# A nanobody against a Myxococcota antibiotic biosynthesis monooxygenase

Our starting design is a nanobody that lays its CDR1 and CDR2 loops across the helices and neighbouring strands of an antibiotic biosynthesis monooxygenase from Myxococcota. Every structure and outcome here is computed, and none has been checked by experiment.

The target: MNEEIVWTLDGDIREGKQDELRALLSRASESVESEEAGTLGWEMFLSEDGTKLHALERYADSKAALAHLGGFAKIAKDFMAMVEVTGFAVYGAASEELRAAIADWQPRYHAPFGGFRR

The starting nanobody: DVQLVESGGGLVQPGGSLRLSCAASESISGPGFMAWYRQGPGEQRELVAVIILAKIKDYADSVKGRFTISRDNAKNMVYLLMSNLRPEDTAVYYCNRNGKEPWGQGTQVTVSS

Here is the predicted structure of the unmutated complex.
């Protein structure tokens, strides 16, 4: 059974915040890469007009995703000041503990149905 | 837009405690945050506490260790538990979602001996 968790986040970048957000995400990316062995991918994408953030994040399992929430807590206030989160989708068999931790955002959950990941 | 109604303010002595309540007209679940702000006389509104997810909370330095934000999604309620209150905590306190309009009437907290 594949235990990996992927999630996507969609958000509107608040007016005037793109450069500040880029700086925040650059620092966060360095911390995640060095400190979170269970975070297998952490990728931030910008819409063509520069107004929307799309995040694609891949975790080894639910425990790794929970650990990332601990790391996210350090920047969460600043991130929310720059981005209005509009969507959150979770792929994989999230544990009960993970579901409880993110419940307030009402994630759209997607169970495995087919395909593979290397 | 969600309507937010604050309550629970009042006059309290230094060192005292109050619990503020915020009743929301609609579900407060979904991406984003809930927060408490305050505004003293002649001052700008300032962020006091924010709850982003159940275990992701943050506070202004001036209130850390004394204030606790929480939420009850089933009741569409947000709370601010204030302890060890000081005169400088005197302000109108506002509950808000995502730092955006509209703002409610707020609830007055006055800390005076």
């Amino acid at each position: 059974m594949n235990e990996e968790i992927v999630w996507t986040l969609d958000g509107d970048i608040r007016e005037g915040k793109q450069d500040e957000l880029r700086a925040l995400l650059s620092r966060a990316s360095e911390s995640v890469e060095s400190e979170e062995a269970g975070t297998l991918g952490w990728e931030m994408f910008l819409s063509e007009d520069g107004t929307k953030l799309h995040a694609l994040e891949r975790y080894a399992d639910s425990k790794a995703a929970l650990a990332h929430l601990g790391g996210f807590a350090k920047i969460a206030k600043d991130f929310m000041a720059m981005v209005e989160v509009t969507g959150f989708a979770v792929y994989g068999a999230a544990s009960e503990e993970l579901r409880a931790a993110i419940a307030d955002w009402q994630p759209r959950y997607h169970a495995p149905f087919g395909g593979f990941r290397r | 837009d969600v309507q937010l109604v604050e309550s629970g303010g009042g006059l309290v002595q230094p060192g005292g405690s109050l619990r503020l309540s915020c009743a929301a007209s609609e579900s407060i679940s979904g991406p984003g945050f809930m927060a408490w702000y305050r505004q003293g006389p002649g001052e700008q509104r300032e962020l006091v506490a924010v709850i982003i997810l159940a275990k992701i909370k943050d506070y202004a330095d001036s209130v850390k260790g004394r204030f606790t934000i929480s939420r009850d999604n089933a009741k569409n309620m947000v709370y601010l538990l204030m302890s060890n209150l000081r005169p400088e905590d005197t302000a109108v306190y506002y509950c808000n979602r995502n730092g955006k309009e509209p703002w409610g009437q707020g609830t007055q907290v006055t800390v005076s001996s």

Numbering runs sequentially along each chain, without an antibody scheme. CDR1 stretches from the target's strand residues V85 and T86 to its D104, W105 and Q106. CDR2 covers helical residues, including the target's F72, A76, M80 and W105. Around the edges, binder R71 forms a salt bridge with target D104, binder D58 with target K77, and binder K100 with target E84.

Mutations are always in the binder. Each candidate is built on the best design so far, the incumbent, and compared with it.

## S29A, G30A and F33Y

We begin in CDR1, where S29 rests against target Q106, G30 makes a backbone-to-backbone hydrogen bond with target D104, and F33 lies on target M80. Following S29A, G30A and F33Y, the complex is predicted to be more stable, and this candidate becomes the incumbent.

All three new residues keep the same partners, so the contacts don't explain the gain, and we can't assign it to one mutation.

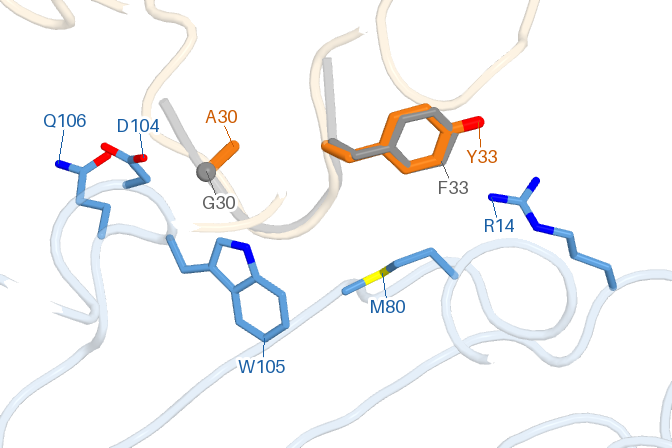
G30A and F33Y near target M80, D104 and W105, with old side chains gray, new ones orange and target residues blue. Dashes in these pictures mark polar contacts in a single prediction; the text goes by what most predictions agree on, which may be fewer bonds.

## I52V and I56V

In CDR2, I52 touches target A76, M80 and W105, and hydrogen-bonds to W105 through its backbone. I56 covers target F72 and A73. If both became valine, binding would probably be severely compromised, so the incumbent stays.

V56 keeps its partners, but V52 no longer reaches M80. Packing also loosens at target T86, K77 and E84, and binder K100 comes near the like-charged target R14. Shorter side chains may underfill this hydrophobic surface and let the binder shift.

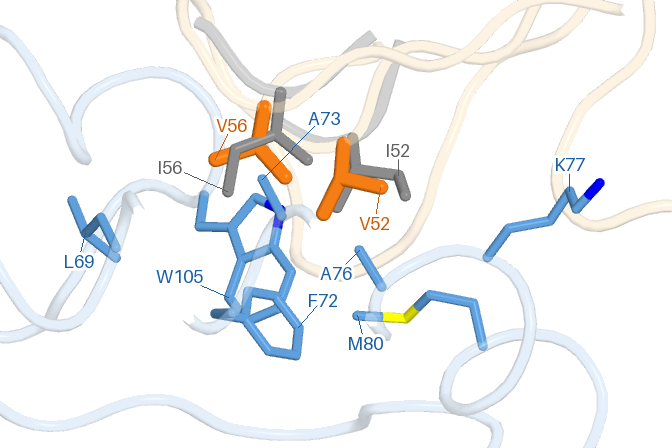
I52V and I56V beside target F72, A73, A76, M80 and W105.

## P31S and I52Q

P31, in CDR1, lies along target V85, T86 and G87 and touches W105, which binder I52 also contacts. For P31S with I52Q, the model expects binding to fall steeply.

No reliable pose emerges, so we have no new contacts to read. Both mutations put polar groups on a largely nonpolar surface, which plausibly costs hydrophobic packing.

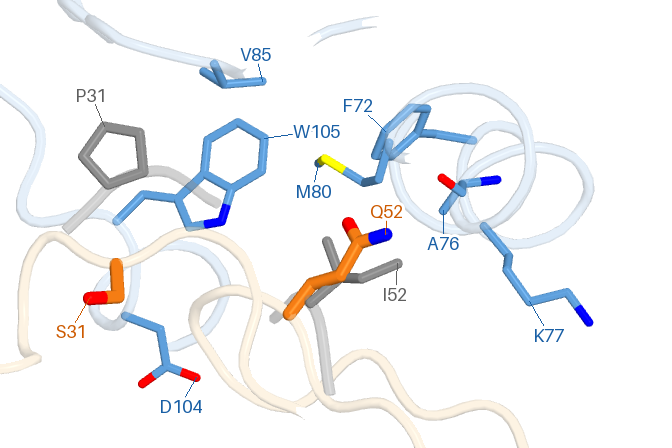
I52Q and P31S, overlaid on the incumbent's pose, near target M80, V85 and W105.

## P31A and Y33S

Here P31, on the target's strand, changes together with Y33, on target M80. Once P31A and Y33S are in the sequence, predicted affinity is much lower.

The binder can't be placed with confidence. Two rings are gone, so lost packing and a floppier CDR1 are both reasonable suspects.

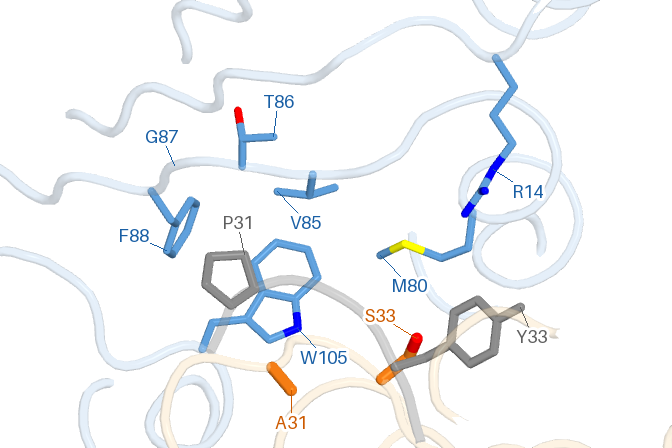
P31A and Y33S, overlaid on the incumbent's pose, near target M80, V85 and T86.

## A29L and A30G

In CDR1, A29 touches target Q106, and A30 holds the backbone bond to target D104. What A29L and the return to G30 produce is tighter predicted binding. This is our new incumbent, carrying L29, G30 and Y33.

L29 reaches D104 as well as Q106, and G30 keeps the bond, although binder P31 slips off target W105. Leucine may help by covering more surface, but glycine's freedom to bend could also contribute.

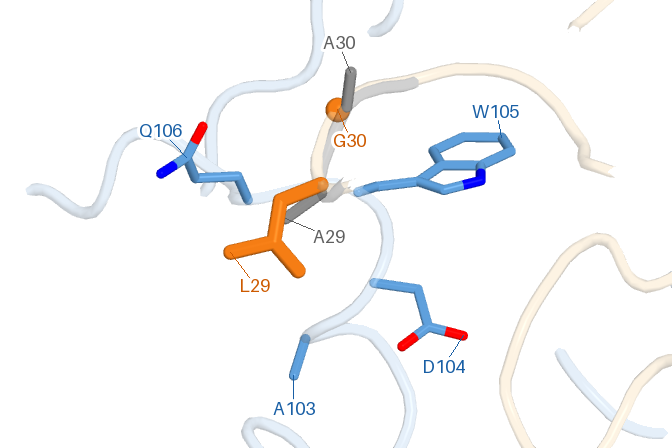
A29L and A30G alongside target D104, W105 and Q106.

## P31G and Y33R

P31 now rests on target V85, T86 and G87, with Y33 still on target M80. Following P31G and Y33R, the modelled complex is far less stable.

There is no trustworthy pose. Glycine removes proline's packing and backbone restraint, while arginine brings a charge to a methionine contact. Either could be responsible.

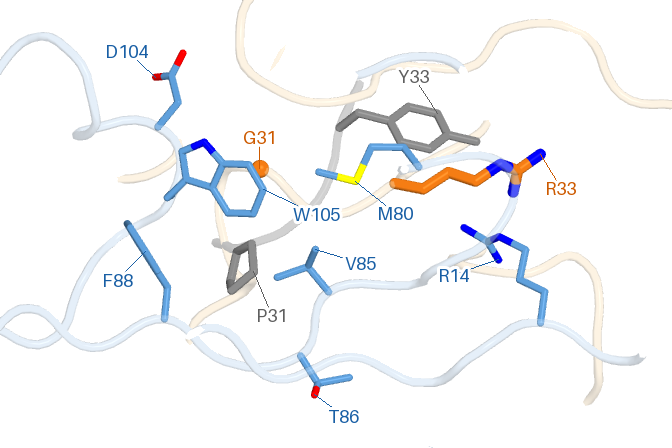
P31G and Y33R near target M80, V85 and T86.

## P31I, V50D and K100L

This candidate changes P31 on the target's strand, CDR2's V50 against target K77, and CDR3's K100, paired with target E84. If P31I, V50D and K100L were made, binding would probably be badly weakened.

The model finds no convincing arrangement. Leucine cannot form the salt bridge, and isoleucine, though hydrophobic, doesn't constrain a loop as proline does. We can't separate those effects from that of the aspartate.

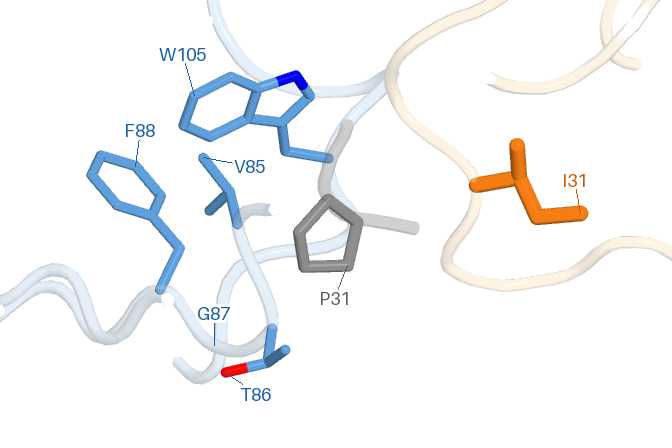
P31I, overlaid on the incumbent's pose, beside target V85, T86 and G87.

## I28Y and K100Y

I28, in CDR1, has no consistent contact with the target, whereas K100 both touches target E84 and pairs with its charge. For tyrosine at both positions, the model expects binding to drop sharply.

The pose becomes uncertain. Losing the positive charge is the simplest explanation, though I28Y could disturb CDR1 without touching the target.

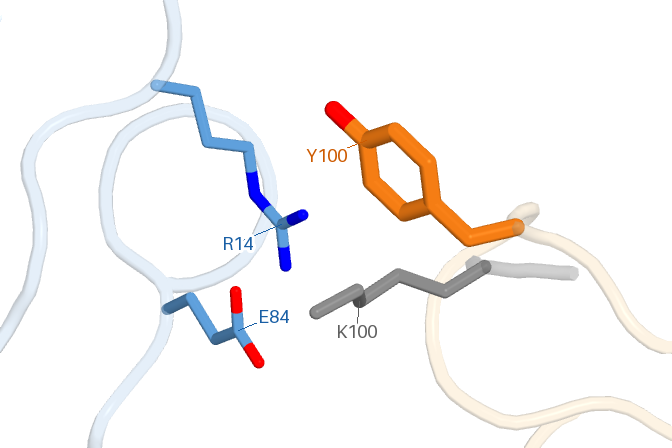
K100Y, overlaid on the incumbent's pose, near target R14 and E84.

## L29K, P31T and K100I

L29 lies against target D104 and Q106, P31 against the target's strand, and K100 against target E84. Once L29K, P31T and K100I are in place, affinity is expected to be far lower.

We get no dependable pose. Any attraction between the new lysine and D104 seems too little to offset losing the proline and the E84 salt bridge.

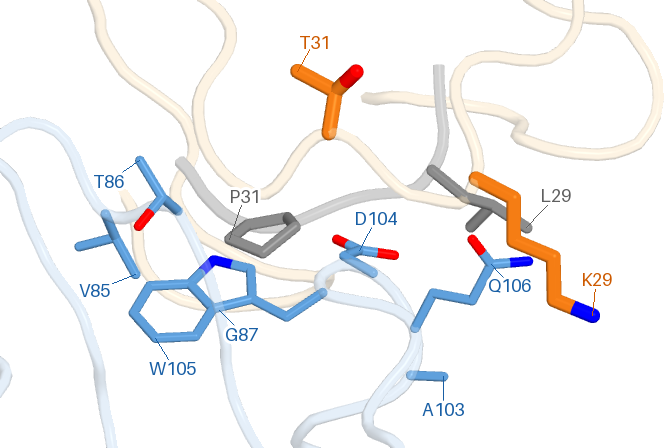
P31T and L29K, overlaid on the incumbent's pose, near target V85, T86, D104 and Q106.

## G30S, Y59V and K100R

G30 bonds to target D104, Y59 in CDR2 only grazes target K77, and K100 pairs with target E84. What G30S, Y59V and K100R produce is essentially unaltered predicted binding, and the incumbent stays.

S30 keeps the backbone bond and R100 keeps the salt bridge. V59 makes no lasting contact, binder D58 loses its packing on K77, and binder N98 picks up E84. Preserving the main polar links probably explains the tolerance.

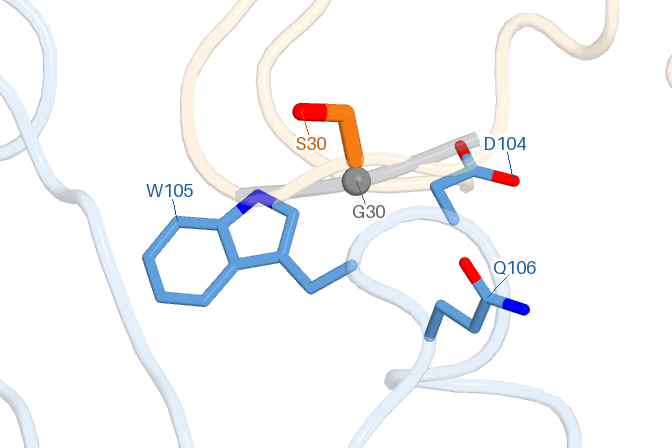
G30S beside target D104, W105 and Q106.

## Y33F and K100R

Y33 sits on target M80, and K100 on target E84. Following Y33F and K100R, the complex is predicted to be about equally stable, so we keep the incumbent.

F33 still covers M80, and R100 still pairs with E84. This suggests that the ring at 33 matters more than its hydroxyl, and that either positive side chain can serve at 100.

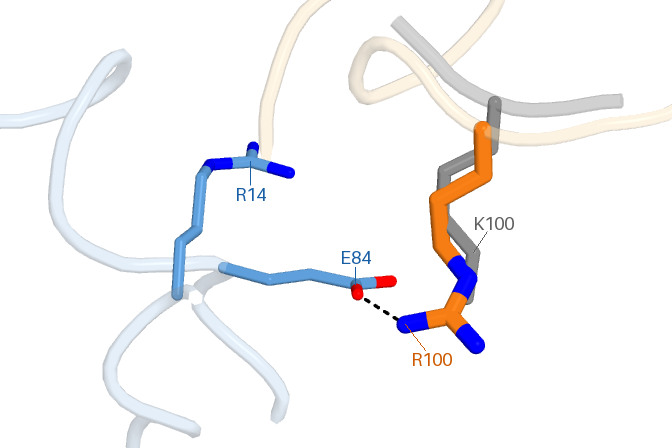
K100R with target R14 and E84.

## G30A and G32T

These two CDR1 glycines hydrogen-bond through their backbones, G30 to target D104 and G32 to target W105. If G30A and G32T were made, binding would probably be greatly impaired.

No clear pose survives. An earlier incumbent carried A30 with its bond intact, so suspicion falls on G32T. A branched side chain may not suit the space or the turn there.

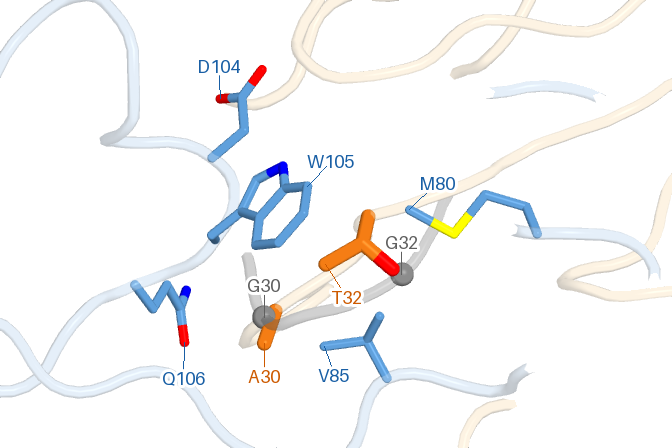
G30A and G32T near target M80, D104 and W105.

## Y33F, G99E and K100R

We revisit Y33 on target M80 and K100 on target E84, and also change G99, a CDR3 residue with no stable target contact. For Y33F, G99E and K100R, the model expects binding to fall a long way.

F33 stays on M80 and E99 just brushes target A81, but R100 leaves E84 and lies against the positive target R14. Binder P31 trades target T86 and G87 for W105, and binder A54 loses its backbone bond to target D104.

Because Y33F and K100R together were about neutral, G99E is what makes the difference here. Glutamate may be repelled by E84, or the loop may need glycine's flexibility.

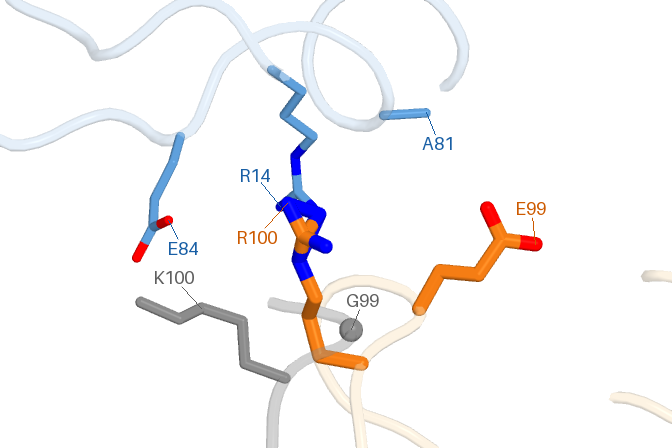
K100R and G99E near target R14, A81 and E84.

## L29Y, G30L and P31R

These consecutive CDR1 residues run from target Q106 and D104 to the strand at V85 to G87. Once L29Y, G30L and P31R are in the sequence, predicted affinity is much reduced.

The model cannot settle on a pose. Three larger side chains may crowd a loop that lies close against the target.

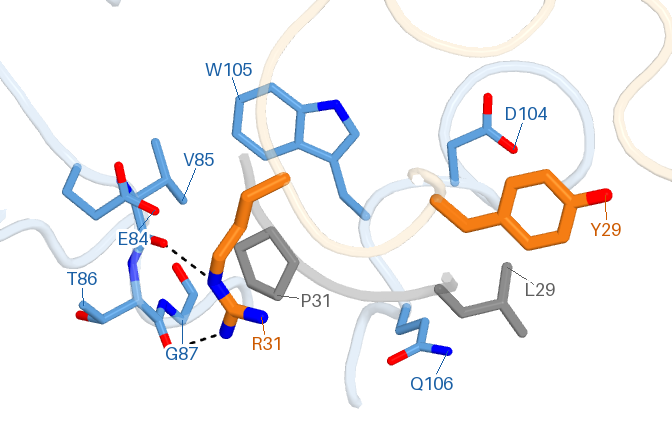
P31R and L29Y near target V85, T86, D104 and Q106.

## P31Y and V50D

P31 contacts the target's strand, and V50 lies against target K77. What P31Y with V50D produces is far weaker predicted binding.

The placement is again unreliable. Aspartate might seem a natural partner for K77, but valine probably uses the nonpolar part of that lysine, where a charge could be costly. Both candidates with V50D also replace P31, so this remains a guess.

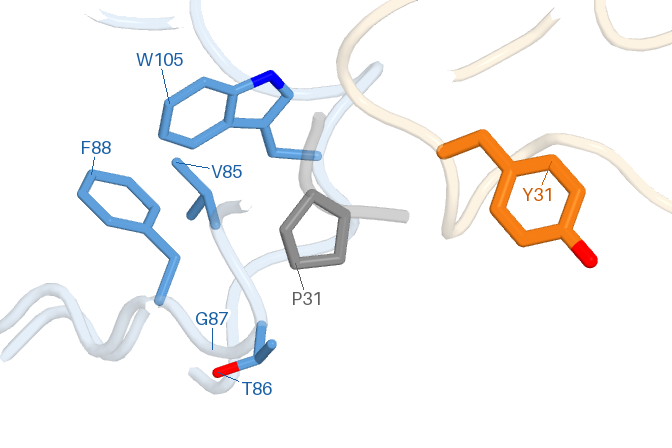
P31Y, overlaid on the incumbent's pose, beside target V85, T86 and G87.

## P31M and I52M

P31 covers target V85 to G87, and I52 sits among target A76, M80 and W105. Following P31M and I52M, the complex is computed to be much less stable.

M31 gains target F88 and W105 but gives up T86. M52 keeps its backbone bond to W105 but no longer packs against it. In CDR3, N98 loses a backbone bond to target R14, and K100 loses its packing on target E84. Hydrophobicity alone seems insufficient, and shape probably matters too.

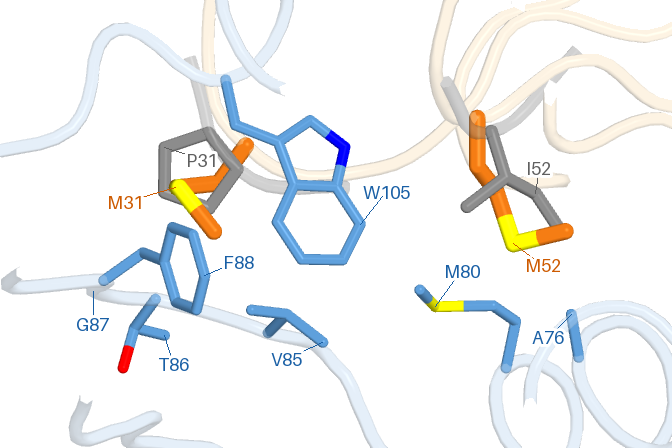
P31M and I52M among target A76, M80, V85, F88 and W105.

## L29P, G30P and K100Y

L29 and G30 meet the target at D104, L29 also touches its Q106, and K100 pairs with its E84. If L29P, G30P and K100Y were made, binding would probably suffer heavily.

No credible pose results. Three prolines in a row could distort CDR1, and proline has no backbone NH to donate a hydrogen bond. Tyrosine also removes the charge facing E84.

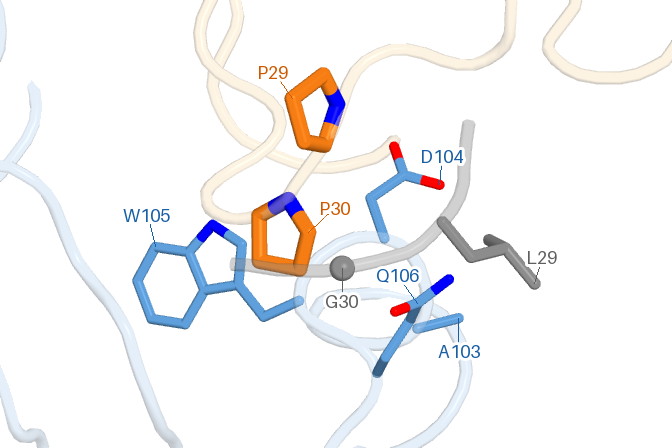
G30P and L29P near target D104, W105 and Q106.

## G32D and L53F

G32 makes a backbone bond to target W105, while L53, in CDR2, nestles against target I102 and W105. For G32D with L53F, the model expects binding to fall markedly.

Both new residues keep those contacts. However, binder I52 loses its backbone bond to W105, and binder P31 moves from target G87 onto W105. Added bulk, or a charge near the tryptophan, may disturb the fit of the neighbours.

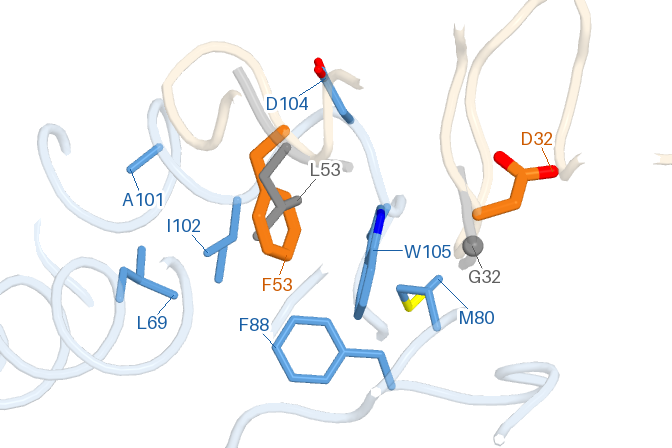
L53F and G32D near target M80, I102 and W105.

## The best design and what this target wants

The best design is the incumbent established by A29L and A30G. It differs from the start by S29L and F33Y, has a confidently modelled interface, and is predicted to bind better.

Its sequence: DVQLVESGGGLVQPGGSLRLSCAASESILGPGYMAWYRQGPGEQRELVAVIILAKIKDYADSVKGRFTISRDNAKNMVYLLMSNLRPEDTAVYYCNRNGKEPWGQGTQVTVSS

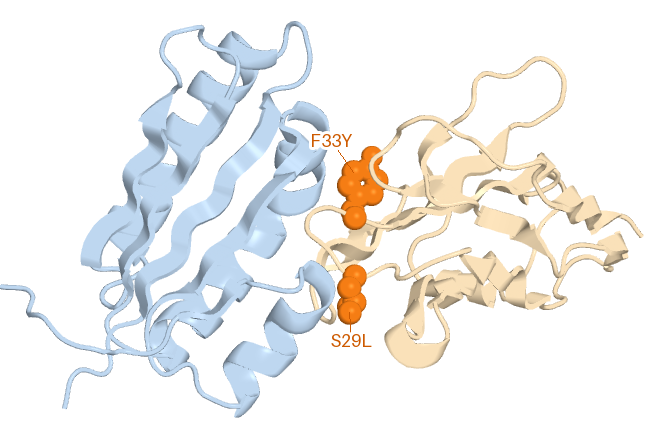
The whole final complex, with the target pale blue, the binder pale orange and side chains that differ from the start as orange spheres.

The predictions favor a close hydrophobic fit over the target's helices. That means isoleucines at binder positions 52 and 56, leucine at 53, valine at 50, and an aromatic ring, tyrosine or phenylalanine, at 33 against target M80.

In CDR1 they favor leucine at 29, a small residue at 30 bonding to target D104, proline at 31 on the target's strand, and glycine at 32 bonding to target W105. Every candidate that replaces P31 or G32 fares far worse, although each carries other mutations too.

At the rim, they favor lysine or arginine at binder position 100 facing target E84, with glycine beside it at 99. The best design also retains binder A54, R71 and N73 as polar anchors to target D104, though these were never varied.

What the predictions suggest avoiding is shortening or reshaping the CDR2 hydrophobic side chains, crowding the CDR1 turn, putting polar groups on the nonpolar patch, removing the charge at 100, or placing glutamate at 99.